Substitutions in a nanobody against a metal-binding protein from the FCB group

The starting design was a nanobody (VHH) modelled with its CDR3 running alongside a strand of the target, a metal-binding protein from the FCB group, and its CDR2 resting on nearby strands and a loop. All structures and binding outcomes here were computed, and none was measured.

Target: MTDGQRGRHRSSDKEGKRTIARLMSIPGVTAVVIGRSYGGKSLGRNRAVGDFKLQAKVRGGLKGVLQTSKGIQEIFIQVGEGAEEVARAIRDKF

Starting nanobody: EVQLLESGGGEVQPGGSLRLSCAASGFTFSSAFTSWYRQAPGKQREWVSTIILNGYTFYAESVKGRFTISRDNAKNTLYLQMSSLRAEDTAVYYCAKARRDGGVVYLDEDQYWGQGTLVTVKP

This is the structural model for those sequences.
């Protein structure tokens, strides 16, 4: 499916904030860390739009990426307890 | 109020090692996201390494396998152990603390910076 371009102006900003907000809303998540970008320009703090993909459980959290047409944004999800439950919730919501 | 002071820079031979330190104050160190950056003469500042709350570490590809970031929360100190140094590693090294907007942390944006410590790898 091609990347949806409808309402790109306001929808893109709203979608980016939704992704971060959805991650932050999961019980057990204590921080969302917006890390490095690859393959292009940095997506910045308000432009994280794309398909979120969980990659791995790591010490104290979860590592994932936000895959977009403009590049890949690393995201680290800090978890206090219950990393497996948080990973399951992410898989259910994304 | 946030203060970061780097030390441990100096001159070293190719293939040599150095350990950089960053003494930190003015924030709760154990809950911070801290990084090393470097800037060679005439070049843009580049990211080197980051350590986050749980001790997980990230490295630039150019230093992976040669540099190790670590910290001592009791001493409020961030470290960068550098080995197998090359001429290309010559730079002023900065430690940095990320700004935090509630539960969201942005590593590539507005940070607090130290004054830097010079590392020179000589022939």
């Amino acid at each position: 499916m091609t990347d949806g371009q409808r309402g790109r102006h306001r929808s893109s900003d709203k979608e980016g904030k939704r992704t971060i907000a959805r991650l932050m809303s999961i019980p057990g998540v204590t921080a969302v860390v917006i890390g490095r970008s690859y393959g292009g320009k940095s997506l910045g703090r308000n432009r994280a739009v794309g398909d979120f993909k969980l990659q791995a459980k790591v010490r104290g959290g979860l590592k994932g990426v936000l895959q977009t047409s403009k590049g890949i944004q690393e995201i680290f999800i800090q978890v206090g307890e219950g990393a497996e439950e948080v990973a399951r919730a992410i898989r259910d919501k994304f | 109020e946030v203060q970061l002071l780097e030390s441990g820079g100096g001159e070293v031979q190719p293939g040599g090692s150095l350990r950089l330190s960053c003494a930190a104050s003015g924030f709760t160190f154990s809950s911070a996201f801290t990084s090393w950056y470097r800037q060679a003469p005439g070049k843009q500042r580049e990211w080197v390494s980051t350590i986050i709350l749980n001790g997980y570490t990230f490295y630039a590809e150019s230093v992976k396998g040669r540099f190790t970031i670590s910290r001592d929360n009791a001493k409020n100190t961030l470290y960068l152990q550098m080995s197998s140094l090359r001429a290309e590693d010559t730079a002023v090294y900065y430690c940095a603390k990320a700004r935090r907007d509630g539960g969201v942390v942005y590593l590539d944006e507005d940070q607090y910076w130290g004054q830097g410590t010079l590392v020179t790898v000589k022939p």

Numbering runs sequentially along each chain, not by an antibody scheme. In CDR3, Gly103, Val105 and Leu107 paired with the backbone of target Val32 and Ile34, while Val104 and Tyr106 leaned on that isoleucine. CDR1 Phe33 met target Val33, framework Trp47 met target Arg36, and CDR2 covered target Val58, Gly60, Phe76 and Gln78. Substitutions always refer to the nanobody, and each mutant was built on and compared with the baseline, the best design up to then.

1. Tyr56Asn and Gly103Val changed a ring touching target Val58 and a glycine paired with target Val32. Predicted binding was weaker, and the nanobody could not be placed reliably. Either the lost ring or crowding at the paired strand could have been responsible.

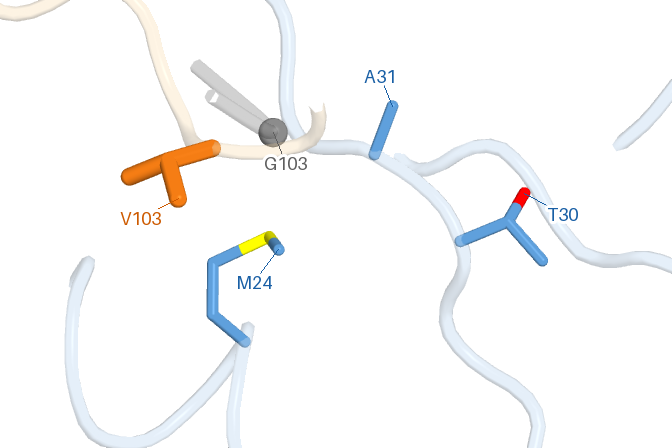
Gly103Val near target Met24, Thr30 and Ala31, with the old residue gray, the new one orange and the target's residues blue. Each close-up shows one of several predicted models, with close polar atoms joined by dashes; the description keeps to bonds found in a majority of the models.

2. Leu107Asp replaced a leucine that lay against target Val33 and Gly35 and bonded to the Ile34 backbone. The predicted effect was negative, with no clear binding orientation. A carboxylate is costly to strip of water and probably suited this nonpolar patch poorly.

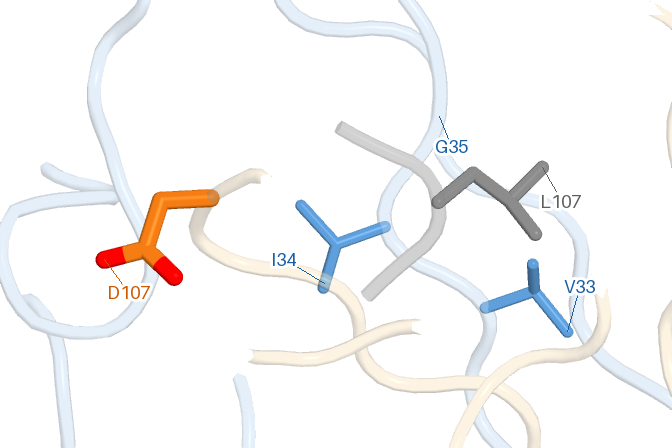
Leu107Asp overlaid on the baseline pose beside target Val33, Ile34 and Gly35.

3. Asn54Gly removed a side chain hydrogen-bonded to the backbone of target Gly60, and Gly103Val again altered the partner of target Val32. This mutant was predicted to bind more weakly. Its placement was uncertain, and although it shared Gly103Val with the first mutant, neither isolated that substitution.

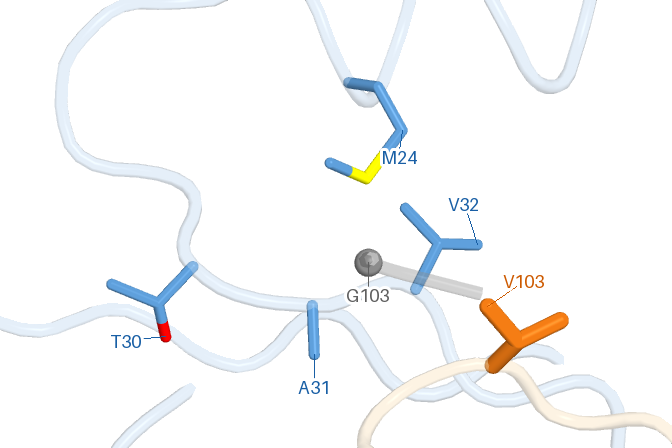
Gly103Val overlaid on the baseline pose near target Met24 and Thr30 to Val32.

4. Phe33Asn replaced the ring on target Val33, while Asp108Pro changed a residue that only grazed target Gly35, Arg36 and Ser37. The pair was predicted to destabilize the complex and gave no dependable model. Lost hydrophobic contact and a proline constraining CDR3 were both plausible causes.

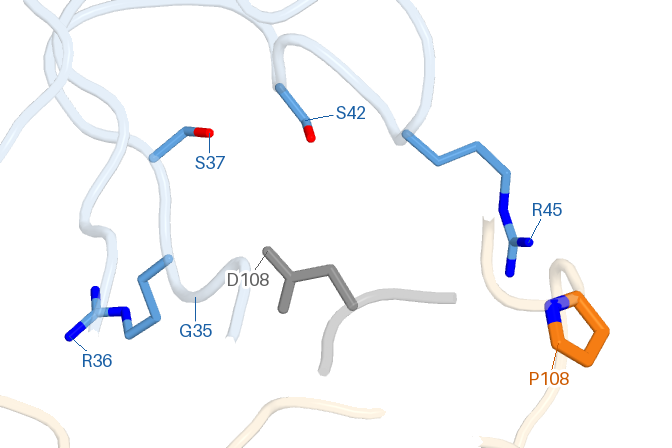
Asp108Pro overlaid on the baseline pose near target Gly35, Arg36 and Ser37.

5. Ile52Leu and Phe58Val changed two residues resting on target Phe76. Predicted binding was much stronger, and both entered the baseline. The nanobody shifted, with both new side chains still on Phe76 and its Tyr56 now reaching that ring too. The reshaped hydrophobic pair may have fitted better, though the separate contributions were unknown.

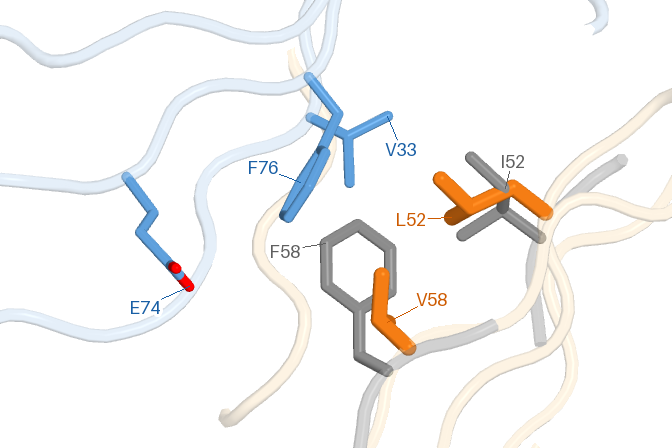
Ile52Leu and Phe58Val with target Val33, Glu74 and Phe76.

6. Tyr56Glu replaced the ring touching target Val58 and Phe76, and Gly102Pro changed a glycine skimming target Thr30 and Ala31. The predicted effect was strongly negative. No trustworthy arrangement emerged, but charge beside nonpolar residues or a stiffened CDR3 could have explained it.

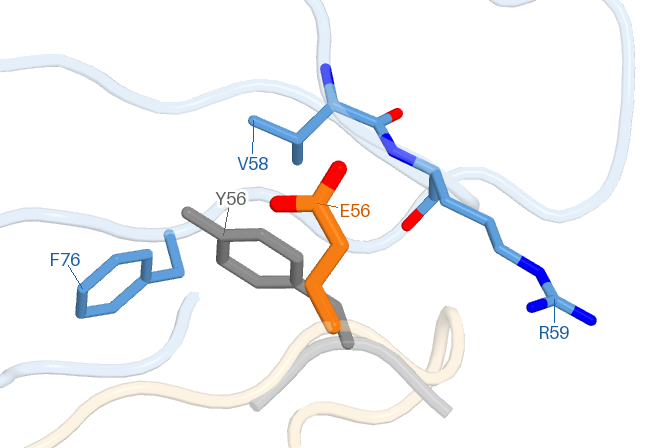
Tyr56Glu overlaid on the baseline pose near target Val58, Arg59 and Phe76.

7. Tyr56Ser alone removed the same ring from target Val58 and Phe76. The mutant was predicted to bind more weakly. In a shifted pose, the serine hydrogen-bonded to the backbone of target Arg59 and nanobody Trp47 reached target Phe76. In this background, those gains apparently did not repay the lost aromatic packing.

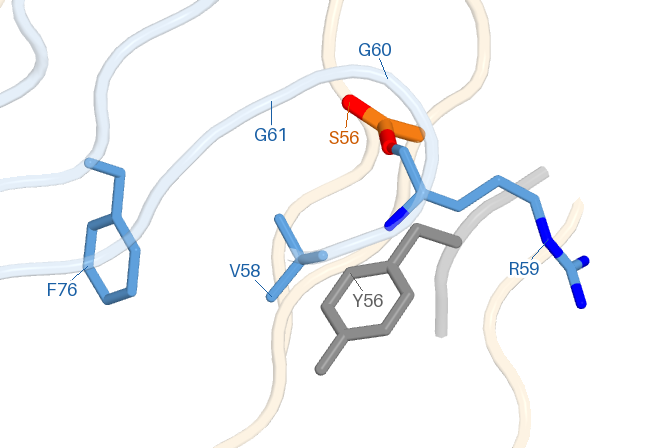
Tyr56Ser with target Val58 to Gly61 and Phe76.

8. Leu53His changed a leucine lying against target Gln78. Predicted binding was essentially unchanged, so the baseline kept leucine. The nanobody moved, and histidine retained the contact while adding a hydrogen bond to Gln78. That bond may only have offset the cost of taking polar groups out of water.

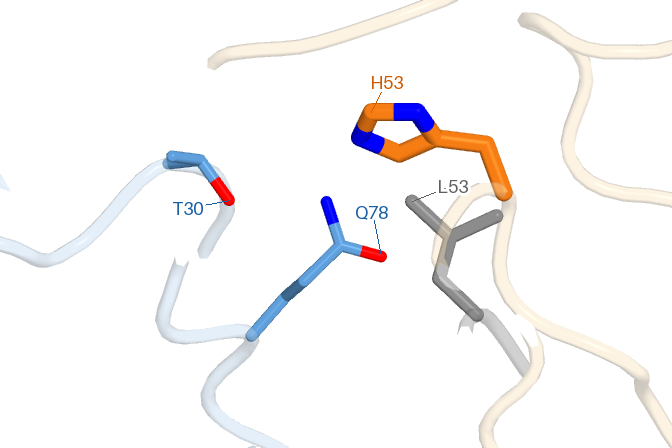
Leu53His with target Thr30 and Gln78.

9. Val105Trp enlarged a residue that touched target Val33 and paired with the backbone of Val32 and Ile34. It was predicted to destabilize the complex severely, leaving the binding mode unresolved. Valine favors strand geometry, and the indole was probably too bulky for the middle of this pairing.

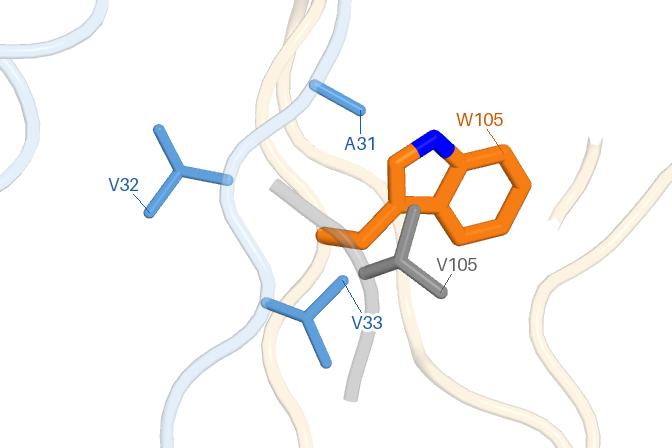
Val105Trp beside target Ala31, Val32 and Val33.

10. Val105Phe and Leu107Ile changed two residues that both touched target Val33 and bonded to the Ile34 backbone. Predicted binding was far weaker, with no reliable placement. This fitted the idea of limited room at nanobody position 105, although the altered branching at 107 might also have mattered.

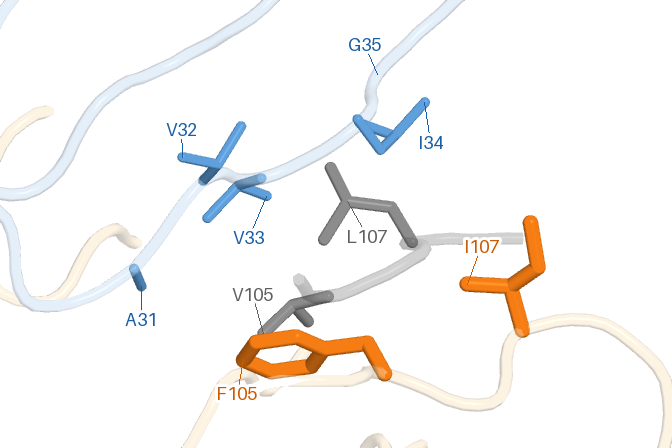
Val105Phe and Leu107Ile overlaid on the baseline pose along target Ala31 to Gly35.

11. Asn54Asp changed a residue that now touched target Gly60 and made a backbone hydrogen bond to Arg59, while Tyr56Asn took the ring off target Val58 and Phe76. The predicted effect was sharply negative and the geometry uncertain. The new charge, the lost packing or both could have contributed.

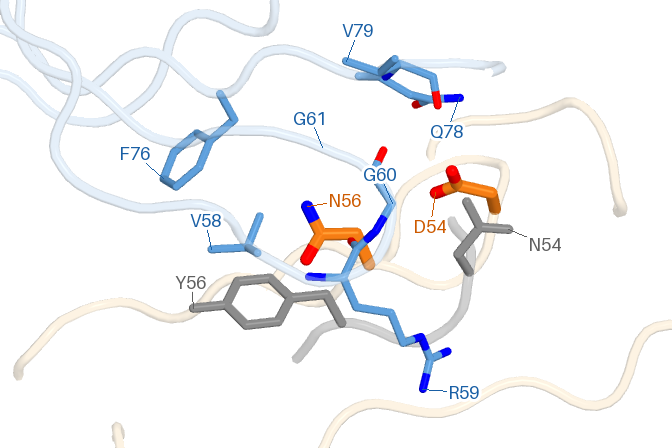
Asn54Asp and Tyr56Asn near target Val58 to Gly61, Phe76 and Gln78.

12. Leu53Asn and Tyr56Ser replaced the leucine on target Gln78 and the tyrosine on target Val58 and Phe76. This mutant was predicted to bind much more tightly and became the baseline. Asn53 hydrogen-bonded to target Gln78, and Ser56 to the backbone of target Arg59. As the nanobody resettled, its Leu52 and the backbone of its Asn54 also reached Gln78, while its Trp47 left target Arg36. Since Tyr56Ser alone had been unfavorable, its effect may have depended on its neighbor, but Leu53Asn was never tried alone.

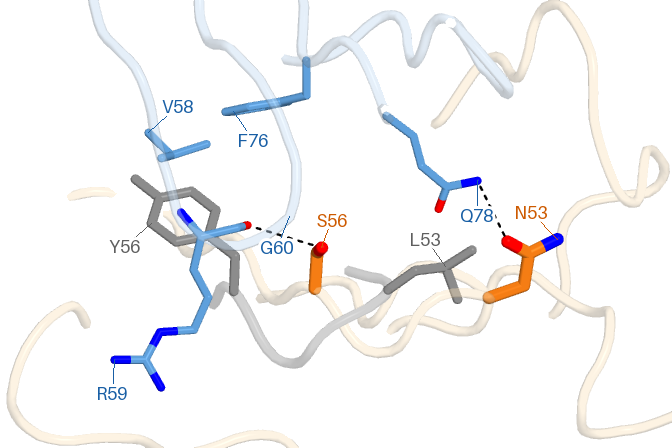
Leu53Asn and Tyr56Ser with target Val58, Arg59, Gly60, Phe76 and Gln78.

13. Gly103Leu added a side chain opposite target Val32, and Tyr106Val shortened one resting on target Ile34. Predicted binding was much weaker, and no convincing complex emerged. Crowding at the first position or reduced coverage of Ile34 at the second may have been the cause.

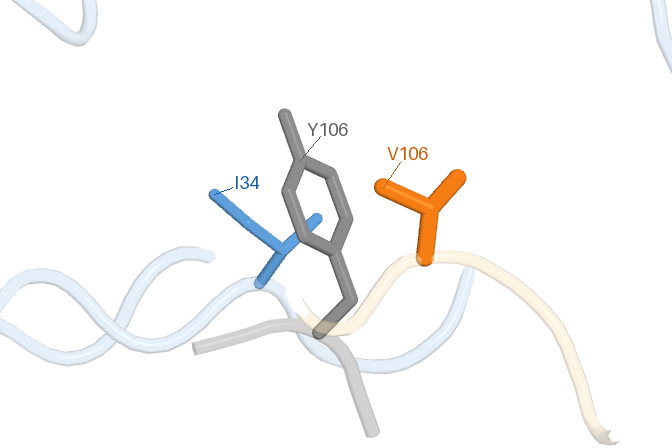
Tyr106Val overlaid on the baseline pose beside target Ile34.

14. Asn53His and Gly103Thr changed hydrogen-bond partners of target Gln78 and Val32, respectively. They were predicted to destabilize the complex greatly, and the contacts could not be read with confidence. Histidine had been tolerated earlier, which cast suspicion on Gly103Thr, though the surrounding CDR2 had since changed.

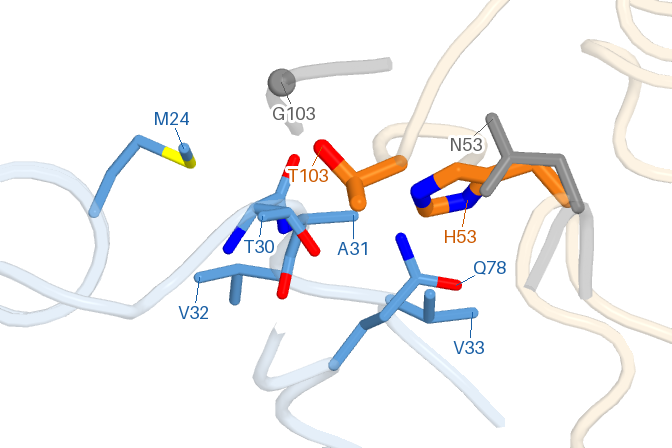
Asn53His and Gly103Thr overlaid on the baseline pose near target Met24, Thr30 to Val33 and Gln78.

15. Asn54Ser shortened a residue that hydrogen-bonded to the backbone of target Gly60 and held Gln78 through packing and a backbone bond. The predicted effect was negative. Serine kept the Gln78 contacts but lost the bond to Gly60, probably because it could not reach.

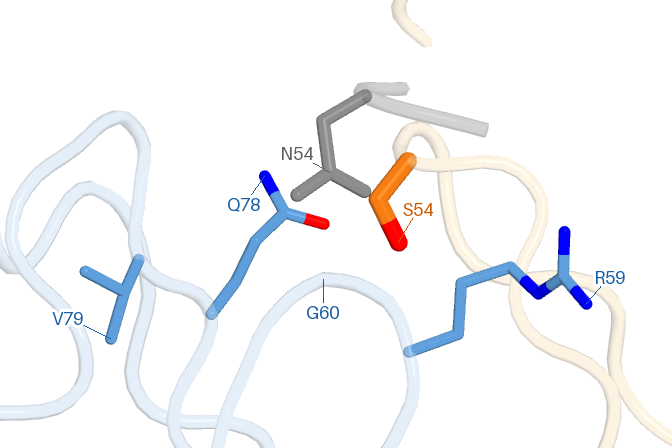
Asn54Ser with target Arg59, Gly60, Gln78 and Val79.

16. Asn53Gly removed a side chain hydrogen-bonded to target Gln78. It was predicted to stabilize the complex and was kept. Glycine bonded to Gln78 through its backbone, while nanobody Asn54 and Gly103 gained bonds to the backbones of target Val79 and Thr30, respectively. Glycine's conformational freedom may have let the loop seat better, outweighing a possible new repulsion between nanobody Lys64 and target Lys63.

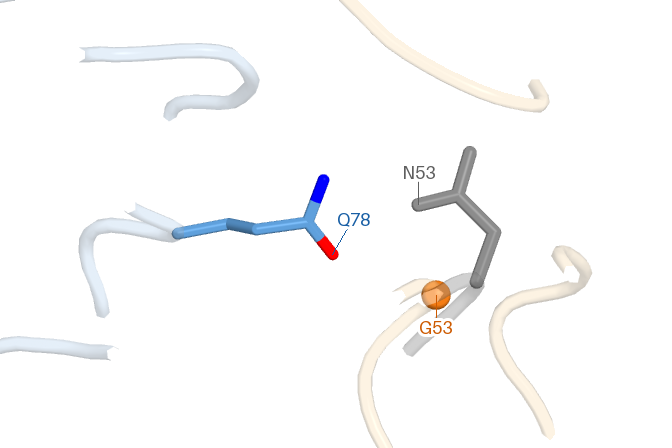
Asn53Gly beside target Gln78.

The best design overall carried Ile52Leu, Leu53Gly, Tyr56Ser and Phe58Val, all in CDR2. It was predicted to bind far more tightly than the start, with a confidently modelled interface.

Final nanobody: EVQLLESGGGEVQPGGSLRLSCAASGFTFSSAFTSWYRQAPGKQREWVSTILGNGSTVYAESVKGRFTISRDNAKNTLYLQMSSLRAEDTAVYYCAKARRDGGVVYLDEDQYWGQGTLVTVKP

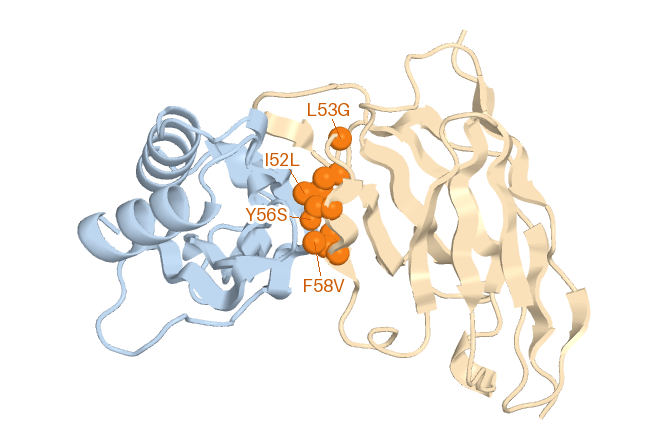
The whole final complex, with the target pale blue, the nanobody pale orange and the side chains that differ from the start as orange spheres.

The predictions favored a binder whose CDR3 paired backbone to backbone with the target strand from Thr30 to Ile34 and covered its nonpolar side chains. Nanobody Phe33, Val105 and Leu107 covered target Val33, while Val104 and Tyr106 covered target Ile34. Large aromatics at binder position 105 and a negative charge at 107 were best avoided. Glycine was the safest choice at 103, since every mutant replacing it fared worse, though each carried a second substitution.

In CDR2, the predictions favored aliphatic leucine at 52 and valine at 58, which ended up against target Gln78 and Phe76, respectively. Between them, they favored small or neutral polar residues that hydrogen-bonded to Gln78 and the target backbone: glycine at 53, asparagine at 54 and serine at 56. Shortening Asn54 was disfavored, and Ser56 appeared in an improved design only once Leu53 was also replaced, so positions 53 and 56 were best chosen together.